Engineer: The target is small ribosomal subunit protein bS16 from a member of the Chlamydiota, and the binder is an antibody Fv with one heavy and one light chain. Residues are numbered straight along each chain as shown.
Target sequence: MAVKIRLRQQGRTNRQTYRLVACDTHVKRDGKYLDNLGWYDPFMAENNAKLNEEKTLHWLNLGAEMTHEAKQLIARVAPGIIKQWNDKREARKVKLAAKRRANRKKSAEPAKETGSKKSAK
Starting design: VH: QVQLKESGPGLVAPSQSLSITCTVSGFILSLAKINWVRQPPEKGLEWLGMILNERNIYYNSALKSRLSITKDNSKSQVFLKMNSLQTDDTARYYCAMSADRPVILYWGQGTLVTVSA VL: NIMMTQSPSSLAVSAGEKVTMSCKSSQSLFESSTKKNLLAWYQQKPGQSPKLLIYWASTRFSGVPDRFTGSGSGTDFTLTINSVQTEDLAVYYCHQGRSLSTFGGGTKLEIK

Co-folded model of the target and the binder:
Amino acid sequence: MAVKIRLRQQGRTNRQTYRLVACDTHVKRDGKYLDNLGWYDPFMAENNAKLNEEKTLHWLNLGAEMTHEAKQLIARVAPGIIKQWNDKREARKVKLAAKRRANRKKSAEPAKETGSKKSAK
Amino acid sequence: QVQLKESGPGLVAPSQSLSITCTVSGFILSLAKINWVRQPPEKGLEWLGMILNERNIYYNSALKSRLSITKDNSKSQVFLKMNSLQTDDTARYYCAMSADRPVILYWGQGTLVTVSA
Amino acid sequence: NIMMTQSPSSLAVSAGEKVTMSCKSSQSLFESSTKKNLLAWYQQKPGQSPKLLIYWASTRFSGVPDRFTGSGSGTDFTLTINSVQTEDLAVYYCHQGRSLSTFGGGTKLEIK
Repeated sequence: MAVKIRLRQQGRTNRQTYRLVACDTHVKRDGKYLDNLGWYDPFMAENNAKLNEEKTLHWLNLGAEMTHEAKQLIARVAPGIIKQWNDKREARKVKLAAKRRANRKKSAEPAKETGSKKSAK
Repeated sequence: QVQLKESGPGLVAPSQSLSITCTVSGFILSLAKINWVRQPPEKGLEWLGMILNERNIYYNSALKSRLSITKDNSKSQVFLKMNSLQTDDTARYYCAMSADRPVILYWGQGTLVTVSA
Repeated sequence: NIMMTQSPSSLAVSAGEKVTMSCKSSQSLFESSTKKNLLAWYQQKPGQSPKLLIYWASTRFSGVPDRFTGSGSGTDFTLTINSVQTEDLAVYYCHQGRSLSTFGGGTKLEIK
């Protein structure tokens, strides 16, 4: 199951508000969701969004992806979550790069040494 | 804080084009409707147009042929372009955020544009 | 195109007095699907940007004092200030959102 964190439209066309939710990526934007993470109300000039940081981190740690709007909202309201998420992604990139270097080293070494010396058979 | 700030050229010669940038913060621009409104000195407000996204752009019918509104969500900016300026286009130009009709919630400070030879 | 007509164009009153100003539209602003009149009122004090006062004809925006009251429906709307304060010196605009957007010509309120 692939999970997305996104804004789900609430209210009517004349008073639109939003929920920040975790949902299955195959569900329509305003369909059923797995967890309620917070809200955004454009009618409020100040403090127009709030989110449950613990729940939001929980889903991100499970591998949930964020839509562009969700990421912007979280970055504004709880920038620490975005920092943790970025740090985790950078650590994965470093780990993956090291794995690829090790694989290239193994391939090159066996091909060079075995191809030349073992062919003298 | 919701904020909108217009930045424009100040002085423009007749027959030239006007370009104004609205820089915003404190709300999600991709979900917001941004209106452009102008006000000539000592006169009333005139709505110019509104953009939600590339598929939902609306213009004042009398000015439509001269107007172009575009939006760059990644830069948090909205742009107004107006062609073929004349002296009666002298006005303070505002960008303003609306969420629902007819509700224009937040206005920028406006930028004065003077069209003079 | 919906035309918006405001009257009077200006008026002057003493602090504490009741003020009423009119806004009329050339077509009904009532939207049957939402049951709302798509009319708003804005206040513009000298040297300032407009500020939202009333939306959907009668709903006060957050932070707007109770002395401001919007009323009316269809094509006829009224903004009332029950006890005018000196800081209410401004031009007041009505605005329709039924078909594109149109502002009224404004009513200038002066305090004697």
How does the starting design sit?

Analyst: Mostly on its heavy chain. In the first heavy loop, CDR-H1, Ile28 lies against target Tyr40, Glu69 and Leu73, and Leu31 against target Tyr18 and Glu69. Ser30 hydrogen-bonds to Glu69. The backbones of Gly26 and Ile28 bond to target Asn48 and Tyr40. In CDR-H3, Ala99 and Leu105 touch target Phe43, Asp100 touches Asn14, and Tyr106 hydrogen-bonds to the backbone of Phe43 and Ala45. At the edge, heavy Val2 pairs with Ala45, backbone to backbone. The light chain adds only Tyr55 on Phe43 and Trp56 on Asn14.

Engineer: How far can these descriptions be trusted?

Analyst: Both the structures and the verdicts on binding are computed, judged from the modelled interface; none of it is measured.

Engineer: The first mutant carries heavy Ser30Tyr and heavy Leu105Val. What happens?

Analyst: Ser30 holds target Glu69 with a hydrogen bond, and Leu105 rests on target Phe43. The pair is predicted to bind worse, so the starting design remains the incumbent. The model gives no trustworthy placement for either new side chain. One possible reason is size: tyrosine is much bulkier than serine, and valine is smaller than leucine. The two effects can't be separated.

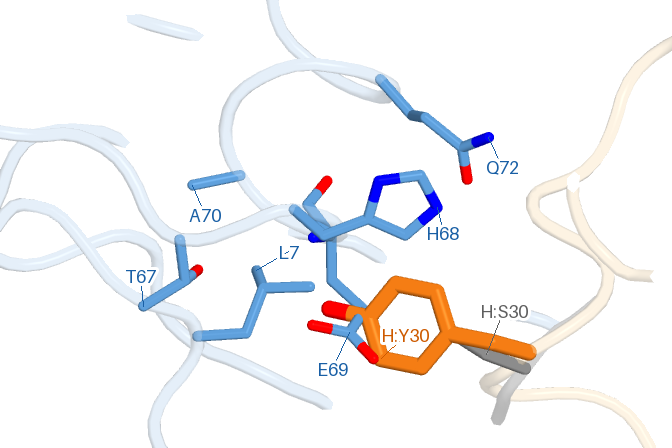
Heavy Ser30Tyr near target Glu69 and Gln72, laid onto the earlier design's pose, with the old side chain gray, the new one orange and target residues blue. The close-ups each come from a single predicted structure, whose polar contacts are dashed; some don't hold up in repeat predictions, and the text doesn't count them.

Engineer: Next is a single mutation in CDR-H3, heavy Asp100Arg. It reverses the charge beside target Asn14.

Analyst: Asp100 touches only Asn14. The swap is predicted to be neutral, and the incumbent stays. Arg100 keeps Asn14 and adds Phe43, but it also brings its positive charge close to target Arg15. Extra contact and like-charge repulsion may roughly cancel.

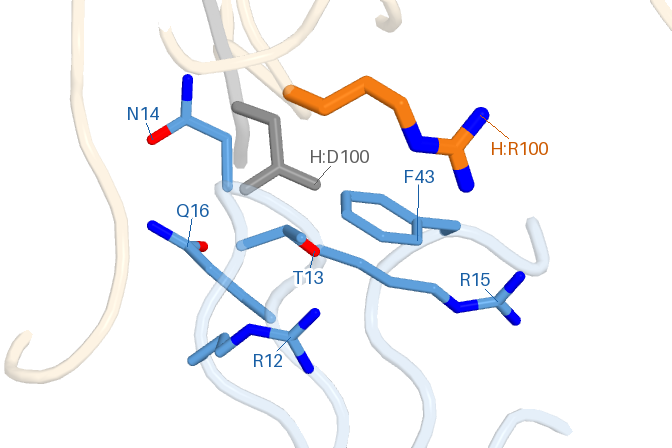
Heavy Asp100Arg, with target Asn14, Arg15 and Phe43 among the residues drawn.

Engineer: Then heavy Tyr106Asp together with light Tyr55Ala?

Analyst: Heavy Tyr106 hydrogen-bonds through its side chain to the backbone of target Phe43 and Ala45, and light Tyr55 packs against Phe43. Computed binding goes down sharply, so neither mutation is kept. Neither new residue has a reliable modelled position. Both replacements are much smaller than tyrosine and lack its ring, which probably costs contact around Phe43, though the pair doesn't show which loss matters more.

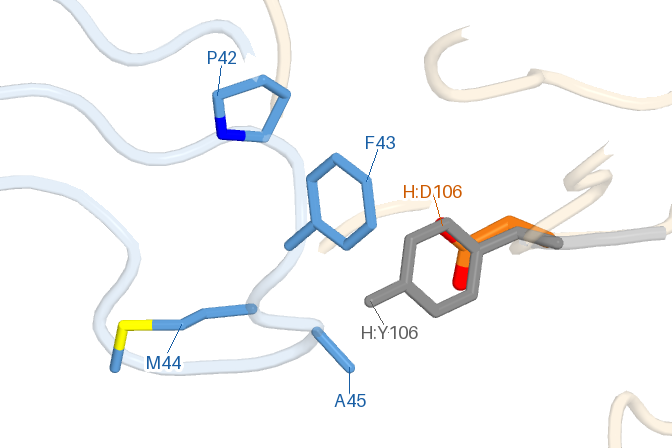
Heavy Tyr106Asp laid onto the earlier design's pose, near target Phe43, Met44 and Ala45.

Engineer: The next mutant has heavy Ala99Met and heavy Asp100Asn, side by side in CDR-H3.

Analyst: Ala99 makes a small contact with target Phe43, and Asp100 sits on Asn14. Together the mutations are expected to make a much stronger binder, and both go into the incumbent. Met99 now covers target Gln16, Pro42 and Phe43, while the Asn100 side chain hydrogen-bonds to the backbone of Thr13. A longer nonpolar side chain at 99 plausibly helps, but the credit is shared.

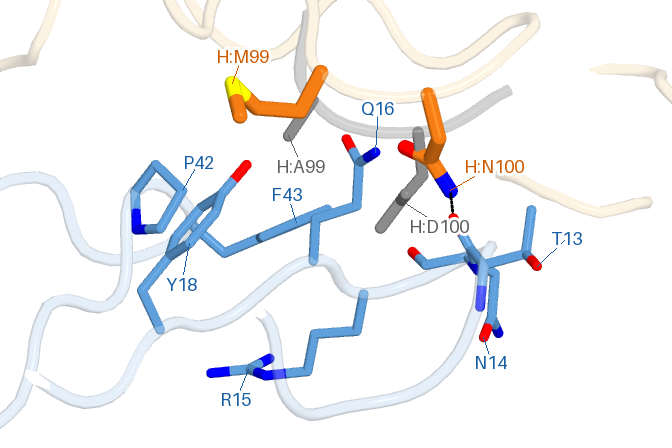
Heavy Ala99Met and Asp100Asn, with target Thr13, Asn14, Gln16, Pro42 and Phe43 among the residues drawn.

Engineer: On that background come heavy Ile28Leu, Leu52Tyr and Met99Thr.

Analyst: Ile28 packs on target Tyr40, Glu69 and Leu73, Met99 has the contacts just described, and Leu52, in CDR-H2, has no steady partner. This triple mutant is predicted to bind more weakly, and the incumbent is unchanged. Leu28 trades Glu69 for Gln72, Tyr52 still finds no steady contact, and Thr99 loses Gln16. The shorter threonine may account for part of the drop, but the three aren't tested apart.

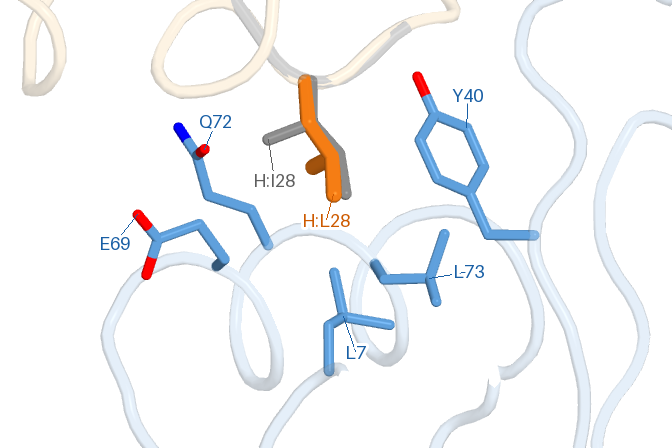
Heavy Ile28Leu, with target Tyr40, Glu69, Gln72 and Leu73 among the residues drawn.

Engineer: What about heavy Asn100Met with heavy Tyr106Glu?

Analyst: Both old side chains hydrogen-bond to target backbone: Asn100 to Thr13, Tyr106 to Phe43 and Ala45. The double mutant is predicted to be strongly deleterious, and the incumbent holds. The new side chains have no dependable placement. Methionine's side chain can't replace asparagine's hydrogen bond, which may be part of the problem; the share due to Glu106 is unknown.

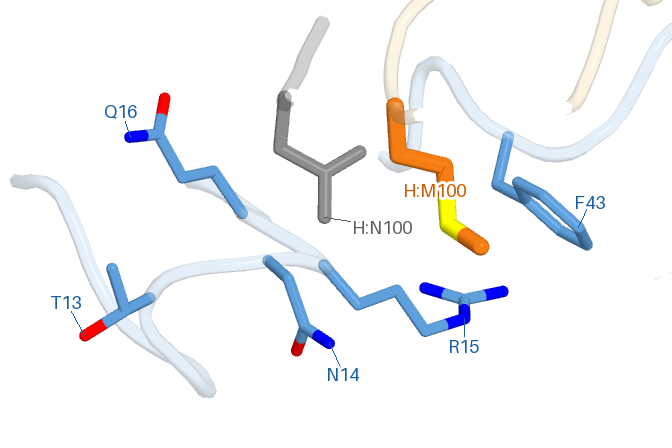
Heavy Asn100Met, with target Thr13, Asn14, Gln16 and Phe43 among the residues drawn.

Engineer: Now two larger aromatics, heavy Leu31Phe and heavy Pro102Trp.

Analyst: Leu31 touches target Tyr18 and Glu69; Pro102, in CDR-H3, has no steady contact. Computed binding goes up, and both mutations are carried forward. Phe31 keeps the old contacts and adds Leu7, Trp102 settles on Asn14, and the backbone of Met99 gains a hydrogen bond to Gln16. The added aromatic surface likely helps, without showing which ring contributes more.

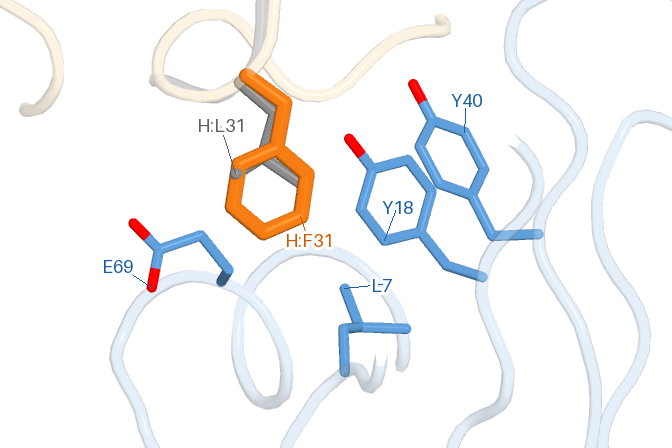
Heavy Leu31Phe, with target Leu7, Tyr18, Tyr40 and Glu69.

Engineer: Does more of the same follow? This mutant has three tryptophans: heavy Phe27Trp, Phe31Trp and Met97Trp.

Analyst: Phe31 packs on target Leu7, Tyr18 and Glu69. Phe27 only grazes Tyr40, Gln72 and Arg76, and Met97 only grazes Pro42. The triple mutant is expected to be a far weaker binder, so none of it is adopted. No tryptophan is placed with confidence. Too much bulk is a reasonable guess, but the position responsible can't be identified.

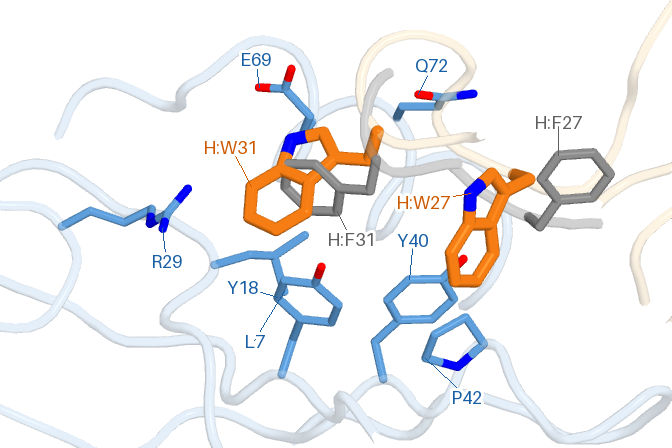
Heavy Phe27Trp and Phe31Trp laid onto the earlier design's pose, with target Leu7, Tyr18, Tyr40 and Gln72 among the residues drawn.

Engineer: And heavy Gly26Arg, Ile28Glu and Tyr106Leu?

Analyst: The backbone of Gly26 bonds to target Asn48. Ile28 combines a backbone bond to Tyr40 with packing on Tyr40, Glu69 and Leu73, and Tyr106 holds the backbone of Phe43 and Ala45. This set is predicted to bind much worse, and the incumbent stands. The model is unsure of all three replacements. Glu28 would put a negative charge near target Glu69, a likely penalty, but not one isolated here.

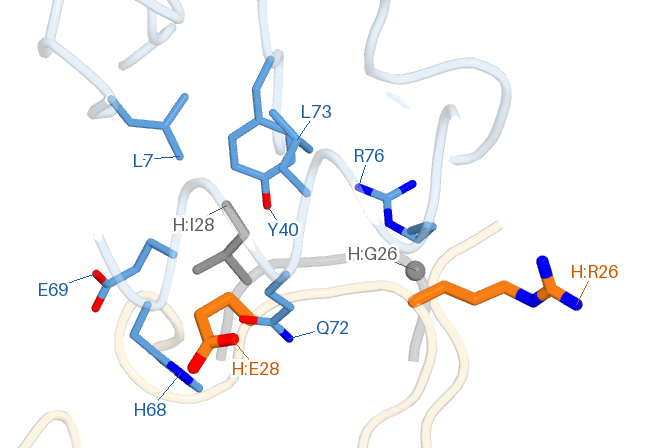
Heavy Gly26Arg and Ile28Glu laid onto the earlier design's pose, with target Tyr40, Glu69, Leu73 and Arg76 among the residues drawn.

Engineer: The next mutant combines heavy Phe31Asp, heavy Met99Asp and light Thr34Leu.

Analyst: Phe31 covers target Leu7, Tyr18 and Glu69, and Met99 covers Gln16, Pro42 and Phe43. Light Thr34, in CDR-L1, lightly brushes Asn14. Computed binding falls steeply, and the mutations are dropped. None of the new side chains has a credible position. Two charged, shorter residues replacing nonpolar ones is the probable trouble, with Leu34's part unresolved.

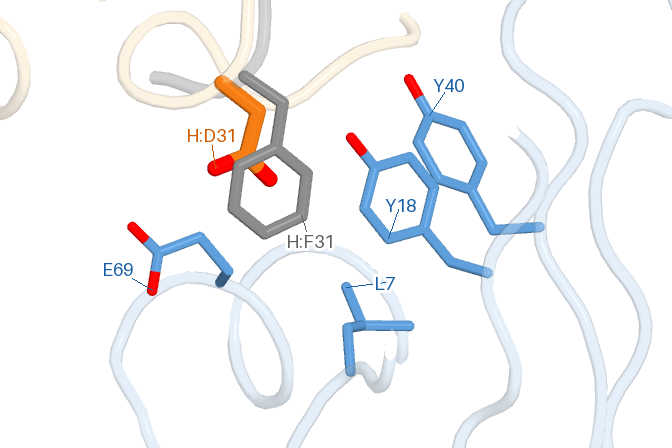
Heavy Phe31Asp laid onto the earlier design's pose, near target Leu7, Tyr18, Tyr40 and Glu69.

Engineer: Heavy Ser30Lys could offer a positive charge to target Glu69. It comes with heavy Phe31Val.

Analyst: Ser30 already hydrogen-bonds to Glu69, and Phe31 packs on Leu7, Tyr18 and Glu69. Even so, the pair is predicted to be highly deleterious, and the incumbent keeps its serine and phenylalanine. Neither replacement is modelled confidently. Valine is smaller than phenylalanine and has no ring, so lost contact is a fair suspicion; any attraction from the lysine doesn't make up the deficit.

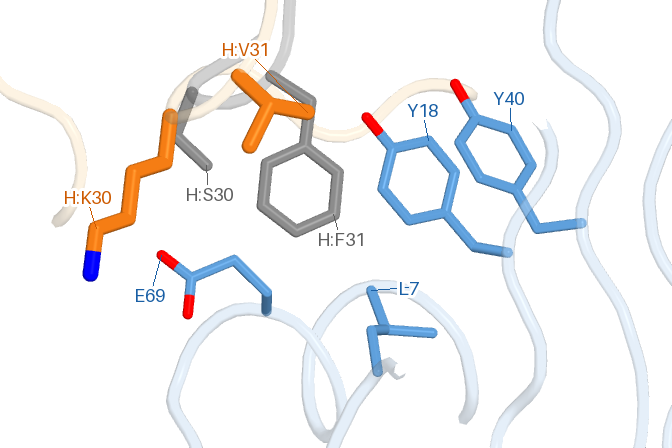
Heavy Ser30Lys and Phe31Val, near target Leu7, Tyr18, Tyr40 and Glu69.

Engineer: Next, heavy Leu52Lys with two light-chain mutations, Lys36Tyr in CDR-L1 and Trp56Asn in CDR-L2.

Analyst: Heavy Leu52 and light Lys36 have no steady target contact, and light Trp56 now has only a faint one with Asn14. The triple mutant is predicted to bind better, and all three mutations join the incumbent. Yet Lys52 and Asn56 make no steady contact, and Tyr36 only skims Asn14. The contacts don't explain the gain.

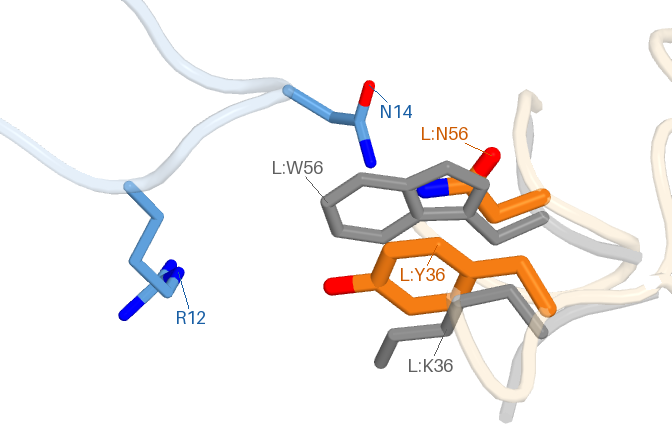
Light Lys36Tyr and Trp56Asn, near target Arg12 and Asn14.

Engineer: Heavy Tyr106His is on its own. Is histidine a fair substitute?

Analyst: Tyr106 hydrogen-bonds to the backbone of target Phe43 and Ala45 and packs on Phe43, Met44 and Ala45. The mutation is predicted to be beneficial, and His106 enters the incumbent. Its side chain bonds to the backbone of Pro42 and Phe43 and still packs on Ala45. Nearby, Met99 gains Tyr18, while Ser30 loses its packing on Glu69. Histidine is a smaller ring that can still hydrogen-bond, which may suit this spot.

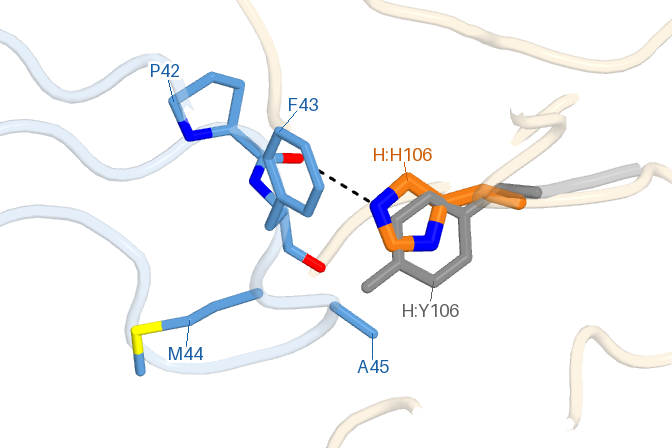
Heavy Tyr106His, near target Pro42, Phe43, Met44 and Ala45.

Engineer: Back to CDR-H1, with heavy Gly26Asn and heavy Ile28Thr.

Analyst: Gly26 bonds through its backbone to target Asn48; Ile28 does the same to Tyr40 and packs on Tyr40, Glu69 and Leu73. The double mutant is expected to be a much weaker binder, so the incumbent remains. Neither residue lands in a reliable pose. Threonine is smaller and more polar than isoleucine, a plausible loss against Leu73, but Asn26 may matter as much.

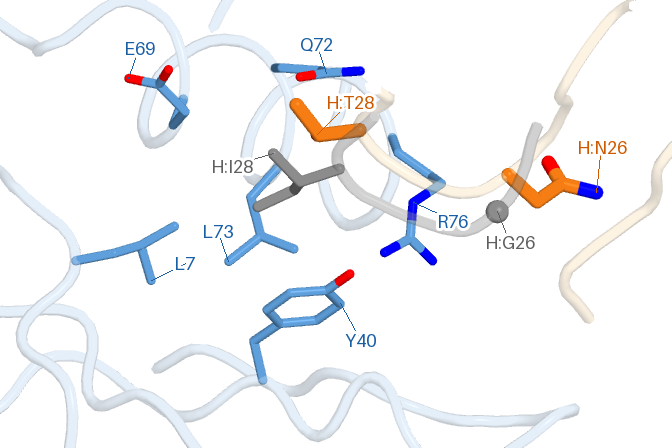
Heavy Gly26Asn and Ile28Thr laid onto the earlier design's pose, with target Tyr40, Glu69 and Leu73 among the residues drawn.

Engineer: Heavy Met97Phe is another single mutation, in CDR-H3.

Analyst: Met97 packs on target Pro42. With phenylalanine there, the design is predicted to bind more weakly, and methionine stays. Phe97 still packs on Pro42, but His106 loses its hydrogen bond to the Pro42 backbone. The stiffer aromatic side chain may disturb that neighbour.

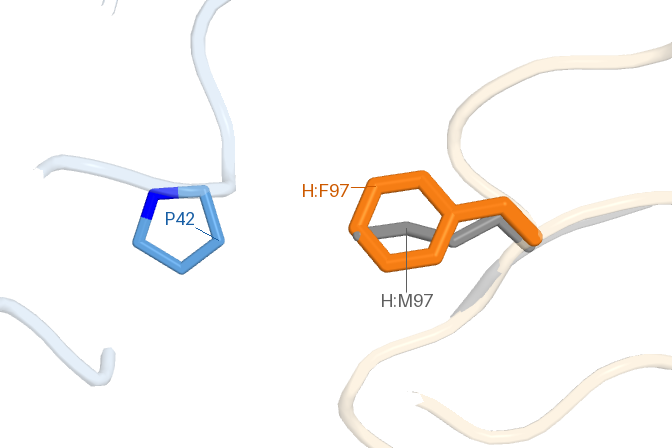
Heavy Met97Phe, near target Pro42.

Engineer: This mutant restores two earlier residues, with heavy Phe31Leu and His106Tyr, and adds heavy Lys52Tyr.

Analyst: Phe31 packs on target Leu7, Tyr18 and Glu69, His106 bonds to the backbone of Pro42 and Phe43, and Lys52 has no steady contact. Computed binding goes down by a large margin, and the incumbent is retained. Leu31 misses Leu7, Tyr106 returns to the backbone of Phe43 and Ala45, and Tyr52 touches nothing steadily. Met99 also loses Tyr18, and Asn100 a hydrogen bond to Gln16. Leucine's smaller size may contribute, but three changes share the blame.

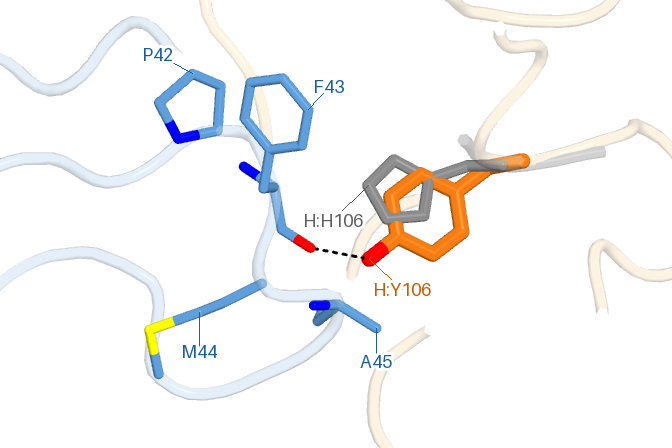
Heavy His106Tyr, near target Pro42, Phe43, Met44 and Ala45.

Engineer: And heavy Gly26Asn again, now with light Phe61Tyr in CDR-L2?

Analyst: Gly26 offers its backbone to target Asn48, and light Phe61 barely reaches Phe43. The pair is predicted to bind far more weakly, and neither mutation is accepted. Both new residues are poorly defined in the model. Asparagine adds a side chain where glycine has none, which may be unwelcome, though Tyr61 could also contribute.

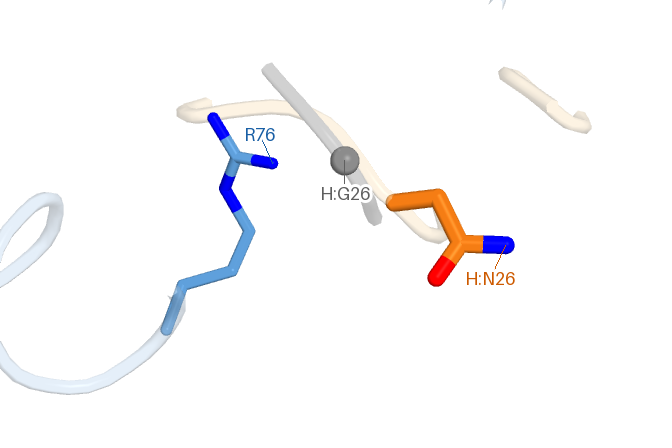
Heavy Gly26Asn, near target Arg76.

Engineer: So which design is best overall?

Analyst: The incumbent that includes His106. From the start it differs by heavy Leu31Phe, Leu52Lys, Ala99Met, Asp100Asn, Pro102Trp and Tyr106His, and by light Lys36Tyr and Trp56Asn. It is predicted to bind far more tightly than the starting design, with a confidently modelled interface.
Final design: VH: QVQLKESGPGLVAPSQSLSITCTVSGFILSFAKINWVRQPPEKGLEWLGMIKNERNIYYNSALKSRLSITKDNSKSQVFLKMNSLQTDDTARYYCAMSMNRWVILHWGQGTLVTVSA VL: NIMMTQSPSSLAVSAGEKVTMSCKSSQSLFESSTKYNLLAWYQQKPGQSPKLLIYNASTRFSGVPDRFTGSGSGTDFTLTINSVQTEDLAVYYCHQGRSLSTFGGGTKLEIK

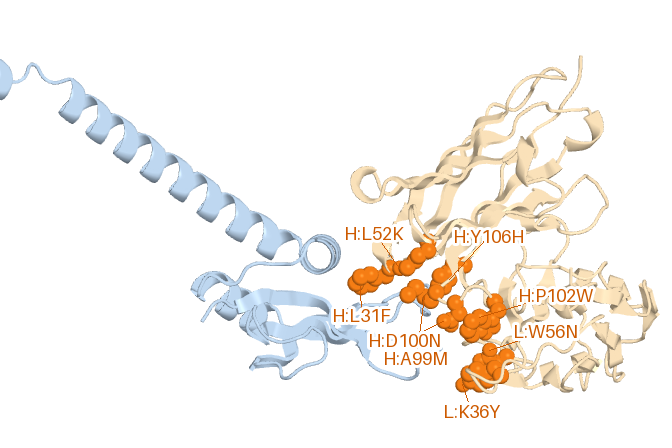
The whole final complex, with the target pale blue, the binder pale orange and the side chains that differ from the start as orange spheres.

Engineer: What does this target want from a binder?

Analyst: The predictions favor a heavy chain that grips two neighbouring areas. In CDR-H1, they favor phenylalanine at 31 against target Leu7, Tyr18 and Glu69; leucine, valine, aspartate and tryptophan all appear in weaker mutants, always alongside other changes. Isoleucine at 28 looks best kept, since leucine, threonine and glutamate also come in losing combinations. So does glycine at 26, whose backbone meets Asn48, and a small polar serine at 30 for Glu69.

In CDR-H3, position 99 favors a long nonpolar side chain, methionine, over target Gln16, Pro42 and Phe43. Position 100 favors asparagine, which can hydrogen-bond around Thr13, Asn14 and Gln16. Position 106 has the clearest evidence: histidine beats tyrosine in a direct swap, while aspartate, glutamate and leucine appear only in much weaker mutants. Methionine at 97 also beats phenylalanine directly. Tryptophan at 102 and tyrosine at light 36 both add contact with Asn14, but each arrives with other mutations.

What to avoid, on these predictions, is acidic residues in place of the nonpolar contacts near Glu69 and Phe43, and bulk added without regard to position: an aromatic accompanies a gain at 31, yet a larger one there, or a ring at 97, goes with a loss.